Client: The site on our target, the tail assembly chaperone from a Caulobacteraceae bacterium, poses a mixed chemical problem. Greasy residues such as F42, I60, F102 and L112 sit among charged ones such as R61, E43 and E113, beside a loop at G106 to G108. A small three-helix binder has to bury the first kind and pair with the second. These are the two chains.

Target: MALTREQIKAKRGVRPRVPVEVPELGGTVYVARMTARERDDFEFMVTGGKVGMPTTPKNIRAKFCTLVCVKEDGTRMFEEDDAEWIGDLDTNVVQAIVDEGFRLNGIGVNALEDATKN
Starting binder: QKLTKSEIESYLIIFLYALYYAVKKGDKEEAEYAIDYAKELIKELDKFDPENAKRFRNIFEKFEKKHLKKLSQ

Predicted structure:
Amino acid sequence: MALTREQIKAKRGVRPRVPVEVPELGGTVYVARMTARERDDFEFMVTGGKVGMPTTPKNIRAKFCTLVCVKEDGTRMFEEDDAEWIGDLDTNVVQAIVDEGFRLNGIGVNALEDATKN
Amino acid sequence: QKLTKSEIESYLIIFLYALYYAVKKGDKEEAEYAIDYAKELIKELDKFDPENAKRFRNIFEKFEKKHLKKLSQ
């Protein structure tokens, strides 16, 4: 059956999410499949976008966390500016989130090699 | 603080995507920037995991050759 416009709109923000244990903080953080807009934001983030100095690598794992971390109900946990303090968290916490975010979002060497086959 | 092996690999993946998108946009400066940063990270990875460093080196060289070939044609 073909979906209606209203049925599609009702699914805004509905996407898979998984819990990630972060024992360093004594709890669990949810990591989600990015929305289309968030995936476009990922592209902008990784290109740095601008001239001059190579600022893209600074704190980029924390910036990625802001794109993929969600509350238990699936809504965004962080805003872009939260990367400033997320980068001060235990590196193992940030890395655990990044690892799952890469997996859930199909970000990796194998996925990119497949995408570049013509 | 020095980067761990896992952190280096995460950065390399990110720069590989940066290279991919730069090539799609035709942005040579951004592509060369991504390649230059990756070369430094690969040198560091080589100290921990030479086999994986070789894998990343081959991937970046393939992109670099493909990008230059398009510009030469």

Consultant: Helix 1 of the binder lies along most of that surface, while helix 3 covers the target's end around V109 to T116. Nothing here is measured in a lab: structures and outcomes are both computed, and each effect is called from a structure prediction model's own interface score. A replacement enters the working design only on a predicted gain.

Client: Start with Y17I, in helix 1. Y17 packs against target F42, I107, G108 and L112, and its side chain hydrogen-bonds to the backbone of G106 and G108. What does isoleucine do?

Consultant: It brings a predicted loss, so Y17 stays. The model doesn't place I17 confidently enough to read its contacts. A likely reason is that isoleucine has neither the aromatic ring nor the hydroxyl that tyrosine offers the loop.

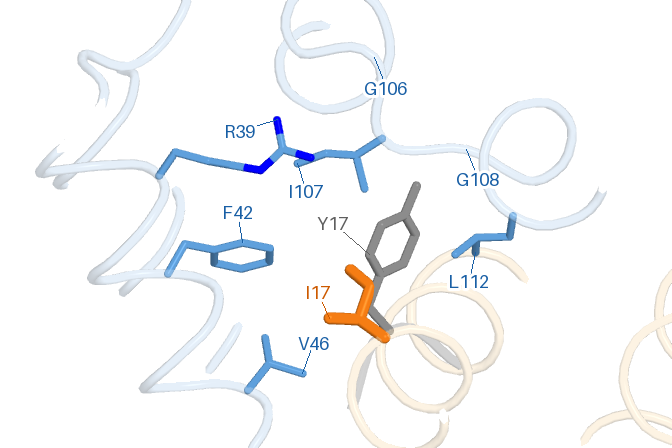
Y17I, with the old side chain in gray, the new one in orange and target residues in blue, among them F42, G108 and L112. Here and below, any dashes link polar atoms that lie close in one sampled model; some don't hold up in repeat predictions, and the text doesn't count them.

Client: The next candidate is Y11D, also in helix 1. Y11 packs on target I60, and R61 is next to that.

Consultant: A predicted gain, and D11 joins the working design. It gives up the packing on I60 and forms a salt bridge with R61. Opposite charges probably account for the benefit, even though binder residues R55, I59 and F63 each lose a packing contact at the far end.

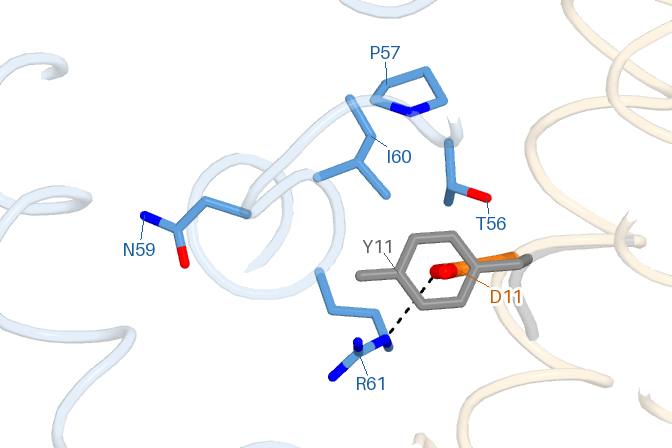
Y11D close-up, showing target residues P57, I60 and R61.

Client: Now I14M. I14 faces the greasy part of the site, packing on target V46, I60 and F102.

Consultant: The working design takes up M14, since this is another predicted gain. Methionine packs on F42, I60, R61, F64 and F102, a wider set than before, though V46 drops out. Its longer, flexible, nonpolar side chain plausibly suits this patch of aromatic residues.

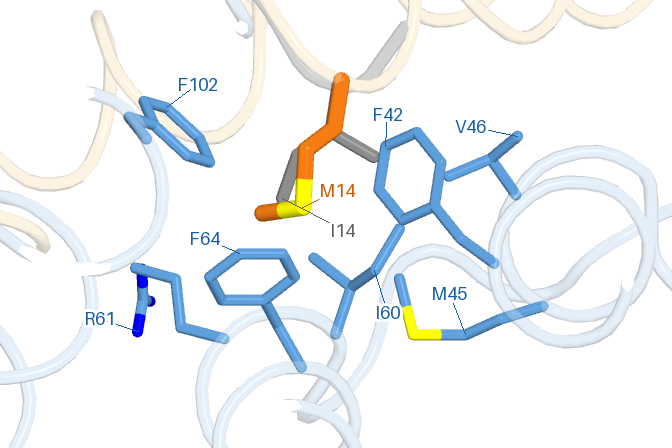
I14M close-up, showing target residues F42, I60, F64 and F102.

Client: The next candidate pairs Y33E with K66R. Y33, in helix 2, packs on target P54, while K66, in helix 3, has no steady contact with the target.

Consultant: No predicted change, so neither replacement is kept. E33 only grazes V51 and R66 only grazes K117. Both sites seem to lie at the margin, where side-chain chemistry counts for little.

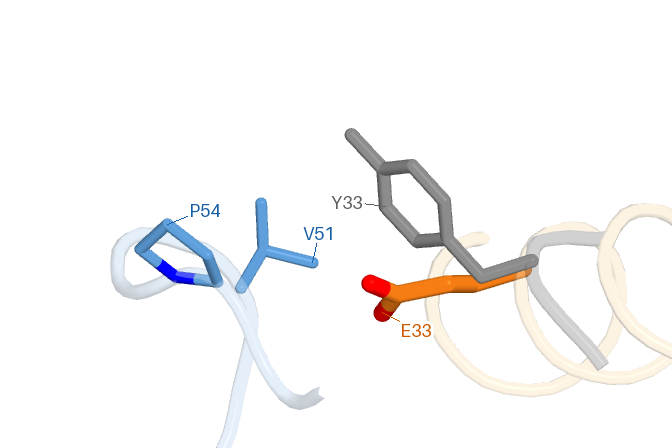
Y33E close-up, showing target residues V51 and P54.

Client: What about I13F? I13 packs on target F102 and G108, so a larger greasy side chain might cover more.

Consultant: The result is a large predicted loss, and I13 remains. No trustworthy placement of F13 emerges, so its contacts can't be compared. Phenylalanine is probably too bulky for the space beside the glycine.

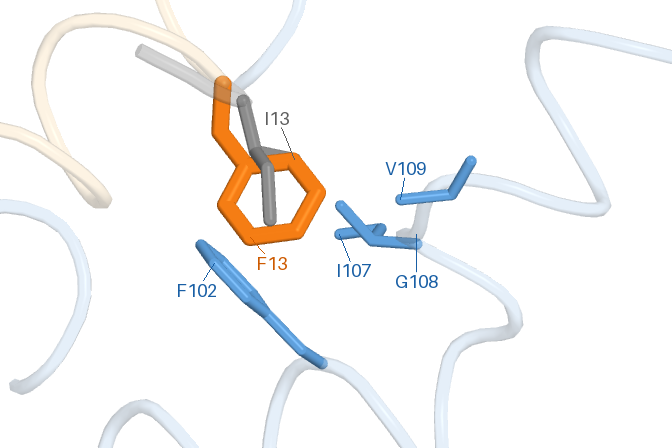
I13F close-up, showing target residues F102, I107, G108 and V109.

Client: Next, M14I/F15V. M14 has the broad contacts you just described, and F15 packs on target P57.

Consultant: Together they give a predicted loss, and the working design keeps M14 and F15. I14 returns to V46, I60 and F102, while V15 has no steady contact with the target. Both replacements shrink the nonpolar surface. The earlier I14M result points to position 14 as part of the cost, but the share due to F15V is unresolved.

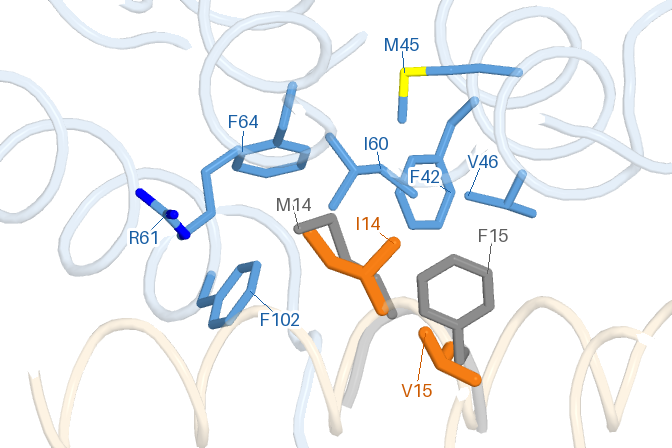
M14I/F15V close-up, showing target residues F42, I60, R61 and F102.

Client: L16K puts a charge in the middle of helix 1. L16 packs on target V109 and L112.

Consultant: That is a large predicted loss, so L16 stays. K16 still packs on L112 but no longer on V109, and Y17 loses its hydrogen bond to the backbone of G108. A new salt bridge between binder R55 and target E113 doesn't make up for it. Lysine's charge is likely out of place against these nonpolar neighbors.

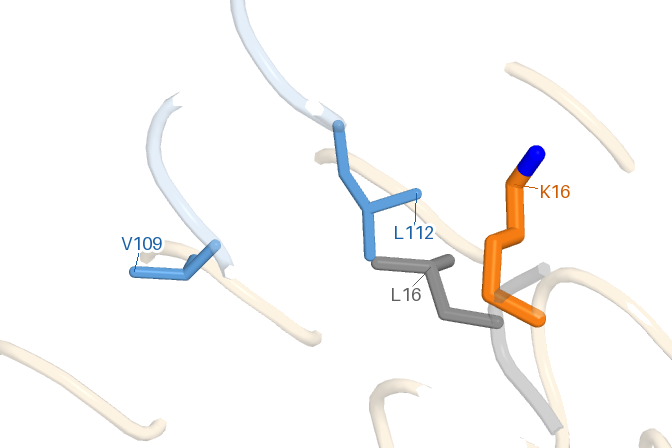
L16K close-up, showing target residues V109 and L112.

Client: I59V is a gentler candidate. I59, in helix 3, packs on target V109.

Consultant: It makes no predicted difference, and I59 is retained. V59 packs on V109 too, although D11 loses its packing on R61. The two side chains are alike in shape and polarity, which probably explains the tie.

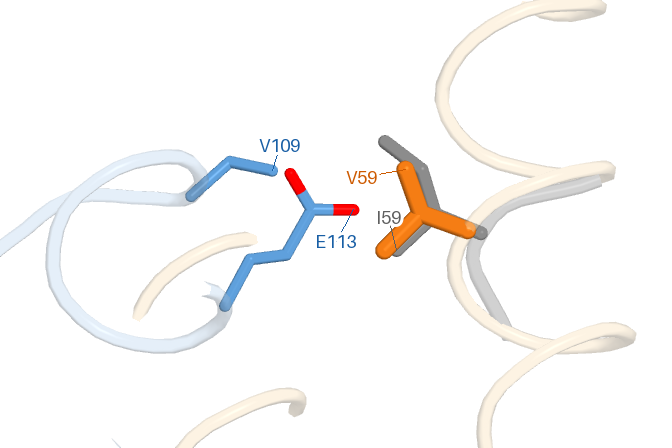
I59V close-up, showing target residues V109 and E113.

Client: Now A18G/A38I. A18 packs on target V46 from helix 1, and A38, in helix 2, has no steady contact with the target.

Consultant: The pair earns a predicted gain, and both replacements enter the working design. G18 merely grazes V46 and T47, and I38 still has no steady contact. Elsewhere, I13 adds packing on L112, R55 adds packing on E113, and Y20 moves from L112 and T116 to A115. These shifts don't clearly explain the gain, and nothing here separates the two replacements.

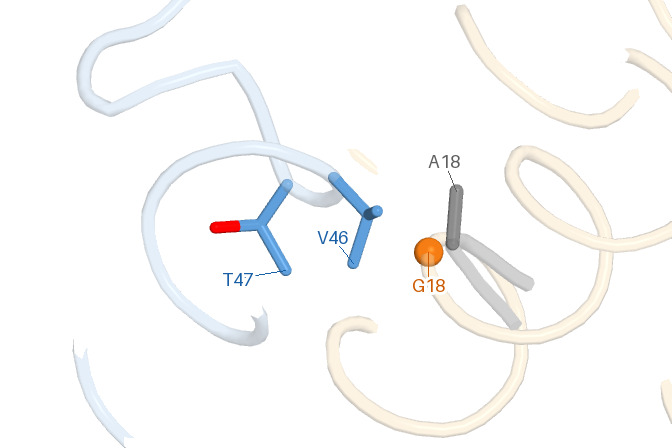
A18G close-up, showing target residues V46 and T47.

Client: In helix 3, consider R55E/F63Y. R55 packs on target V109 and E113, hydrogen-bonds to N110 and forms a salt bridge with E113. F63 packs on L112, A115 and T116.

Consultant: A predicted loss follows, and R55 and F63 both stay. E55 has no steady contact with the target, and Y63 keeps only T116. Swapping a positive charge for a negative one near E113 is a plausible cause, but the cost can't be divided between the two.

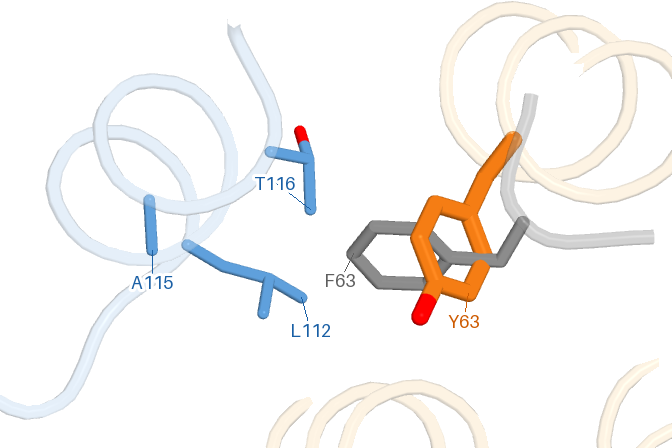
F63Y close-up, showing target residues L112, A115 and T116.

Client: S6K offers a longer, charged side chain near the start of helix 1. S6 packs on target Q95.

Consultant: No predicted change; S6 stays. K6 keeps the packing on Q95 and adds a salt bridge with D99. The charges match, yet the extra pairing earns nothing visible, perhaps because it sits at the interface's edge.

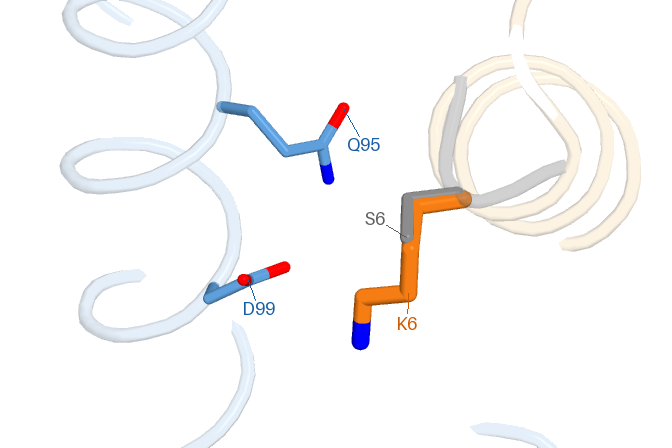
S6K close-up, showing target residues Q95 and D99.

Client: A22Y would fill space further along helix 1, where A22 just grazes target T47.

Consultant: This one is a predicted loss, so A22 remains. Y22 does pack on T47 and hydrogen-bonds to its backbone, and binder K25 gains a salt bridge with E43. The added contacts don't explain the result; tyrosine's bulk may carry a cost they don't show.

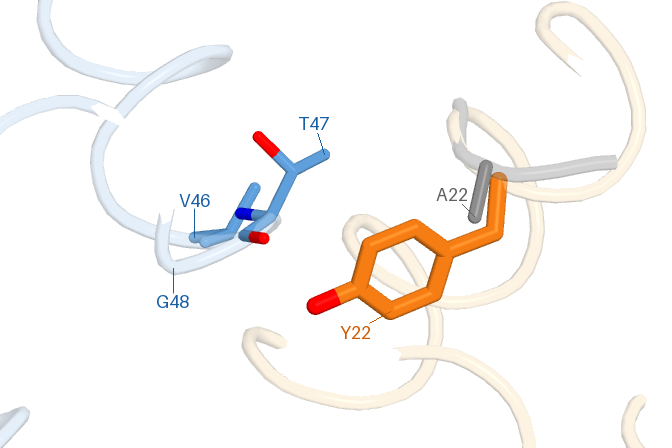
A22Y close-up, showing target residues V46, T47 and G48.

Client: Take D11N/Y20R. D11 packs on target R61 and forms a salt bridge with it, and Y20 packs on A115.

Consultant: A large predicted loss, with neither replacement kept. N11 only brushes I60 and R61, and R20 only brushes A115. Asparagine has no charge to pair with R61, which likely hurts, but the contribution of Y20R can't be told apart.

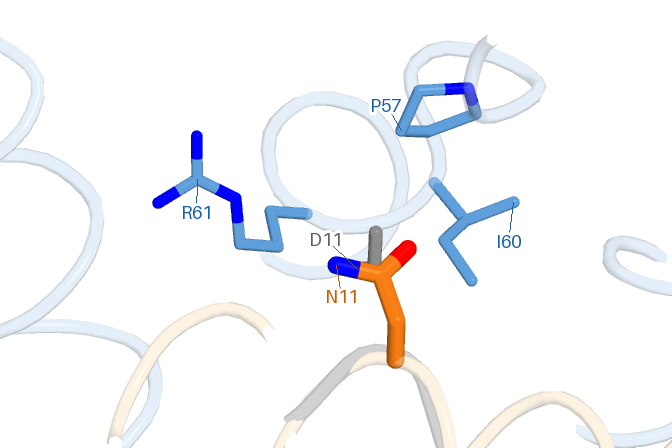
D11N close-up, showing target residues P57, I60 and R61.

Client: E29F places an aromatic residue in helix 2, where E29 has no steady contact with the target.

Consultant: The prediction stays level, and so does the working design, with E29 in place. F29 finds no steady contact either, though Y33 gains a hydrogen bond to the backbone of T55. A side chain that doesn't reach the target would be expected to matter little.

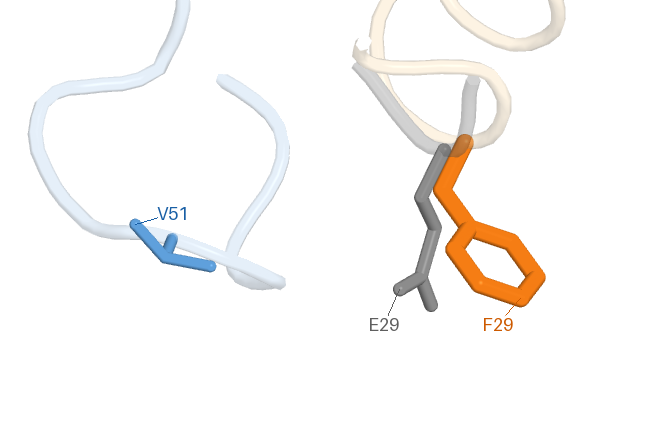
E29F close-up, showing target residue V51.

Client: Back to position 17, with Y17K. Y17 now packs on target F42, I107 and L112 and hydrogen-bonds to the backbone of G108.

Consultant: Lysine causes a large predicted loss, and Y17 is kept. K17 packs on F42 and V46 and forms a salt bridge with E43, but it sits close to R39, a like charge, and the contacts with I107, G108 and L112 are gone. As with isoleucine, the tyrosine's ring and hydroxyl are both missing.

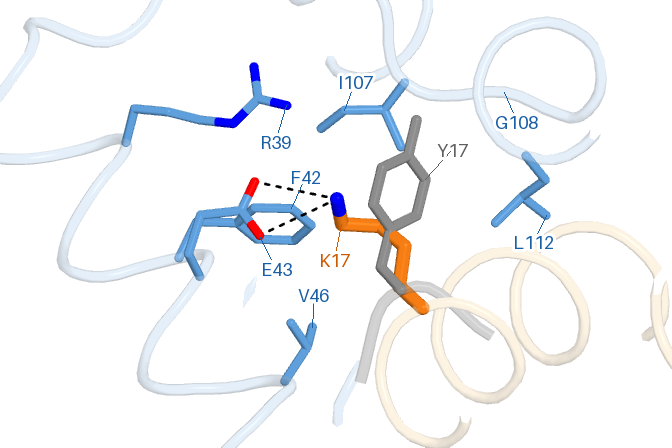
Y17K close-up, showing target residues R39, F42, E43 and G108.

Client: Y21F removes only a hydroxyl. Y21 packs on target E43, V46 and T47.

Consultant: There is no predicted change, and Y21 stays. F21 packs on the same three residues, so the aromatic ring probably does the work here and the hydroxyl adds little.

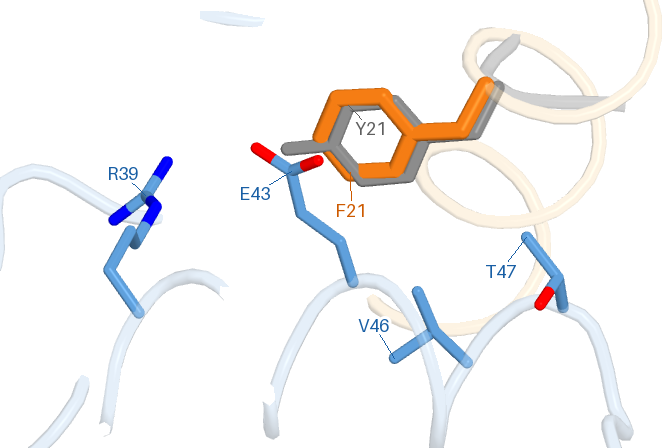
Y21F close-up, showing target residues E43, V46 and T47.

Client: L16W keeps position 16 greasy but makes it much larger. L16 now packs on target L112.

Consultant: It costs a large predicted loss, and L16 stays. W16 still packs on L112, but helix 3 suffers: R55 loses its packing on E113, and I59 loses L112 and T116. Tryptophan's size is the likely problem, just as charge is for lysine.

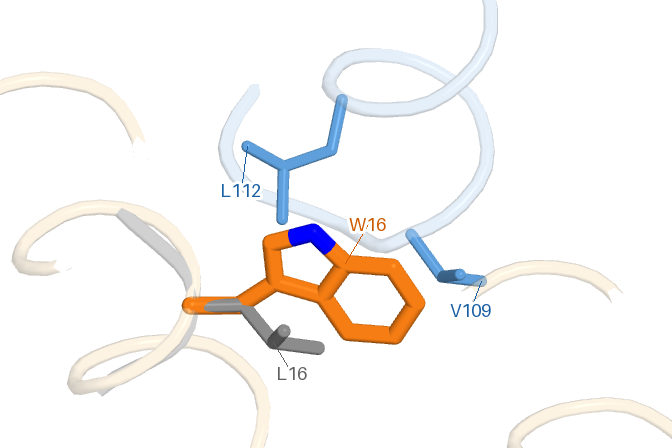
L16W close-up, showing target residues V109 and L112.

Client: Next, E29K/K62V. E29 has no steady contact with the target, and K62, in helix 3, packs on T116.

Consultant: No predicted change, and neither is adopted. K29 still makes no steady contact, V62 packs on T116 as before, and K66 gains a hydrogen bond to the backbone of N118. Contact at position 62 evidently doesn't depend on a charge.

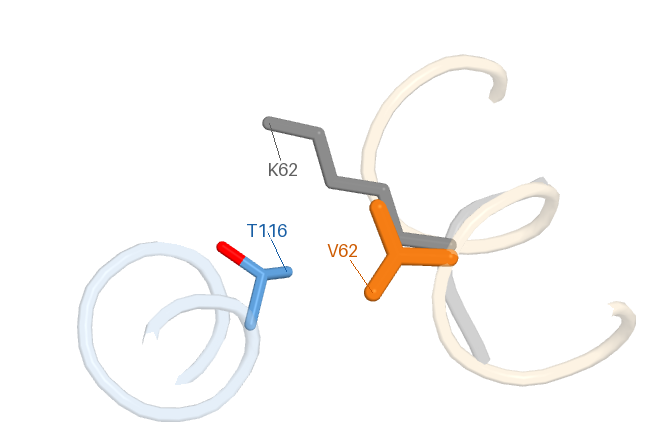
K62V close-up, showing target residue T116.

Client: And I13N? I13 now packs on target F102, G108 and L112.

Consultant: A large predicted loss again, and I13 stays. The model gives N13 no reliable placement. Asparagine is polar where the neighbors are mostly nonpolar, a likely mismatch.

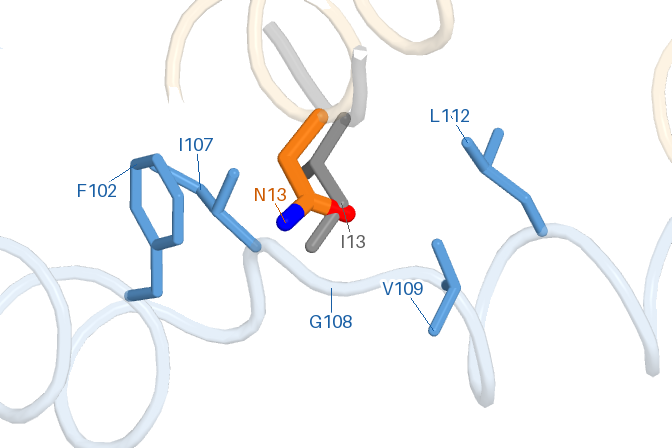
I13N close-up, showing target residues F102, G108 and L112.

Client: Which design stands as the overall best, then?

Consultant: The working design carrying Y11D/I14M/A18G/A38I, a large predicted gain over the starting binder.

Best design: QKLTKSEIESDLIMFLYGLYYAVKKGDKEEAEYAIDYIKELIKELDKFDPENAKRFRNIFEKFEKKHLKKLSQ

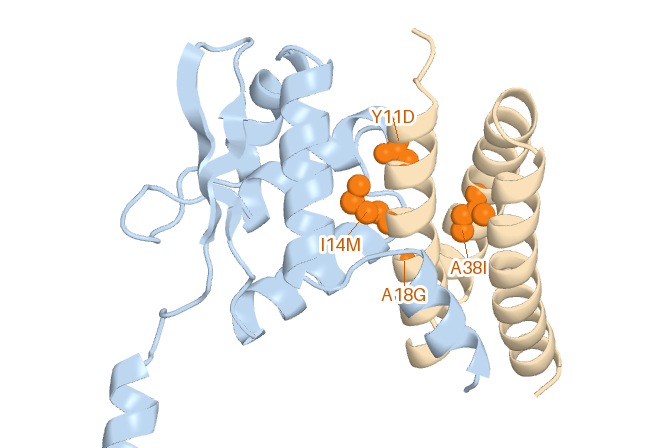
The whole final complex, with the target in pale blue, the binder in pale orange and the side chains that differ from the start as orange spheres.

Client: What does this target want from a binder?

Consultant: The predictions favor a helix 1 with a nonpolar core and a charge at one edge. Position 13 wants isoleucine and position 16 leucine; at both, a large aromatic and a polar or charged side chain each bring a large predicted loss. Position 14 favors methionine over isoleucine, against F42, I60, F64 and F102. Position 17 wants tyrosine, for F42, L112 and the loop at I107 and G108.

At position 11, an acid facing R61 is favored over tyrosine, and losing its charge probably hurts, though asparagine was tried only alongside Y20R. In helix 3, keeping R55 near E113 and F63 near L112 looks prudent, but those two were only changed together. The same doubt covers F15, and the gain from A18G/A38I belongs to the pair.

Position 21 needs an aromatic ring, as far as the one replacement shows, and 59 accepts either isoleucine or valine. Positions 6, 29, 33, 62 and 66 look tolerant, some of them tested only in pairs. What to avoid is bulk at 13, 16 and 22, charge at 16 and 17, and the assumption that more contacts mean a better binder: A22Y and Y17K both gain some and still lose.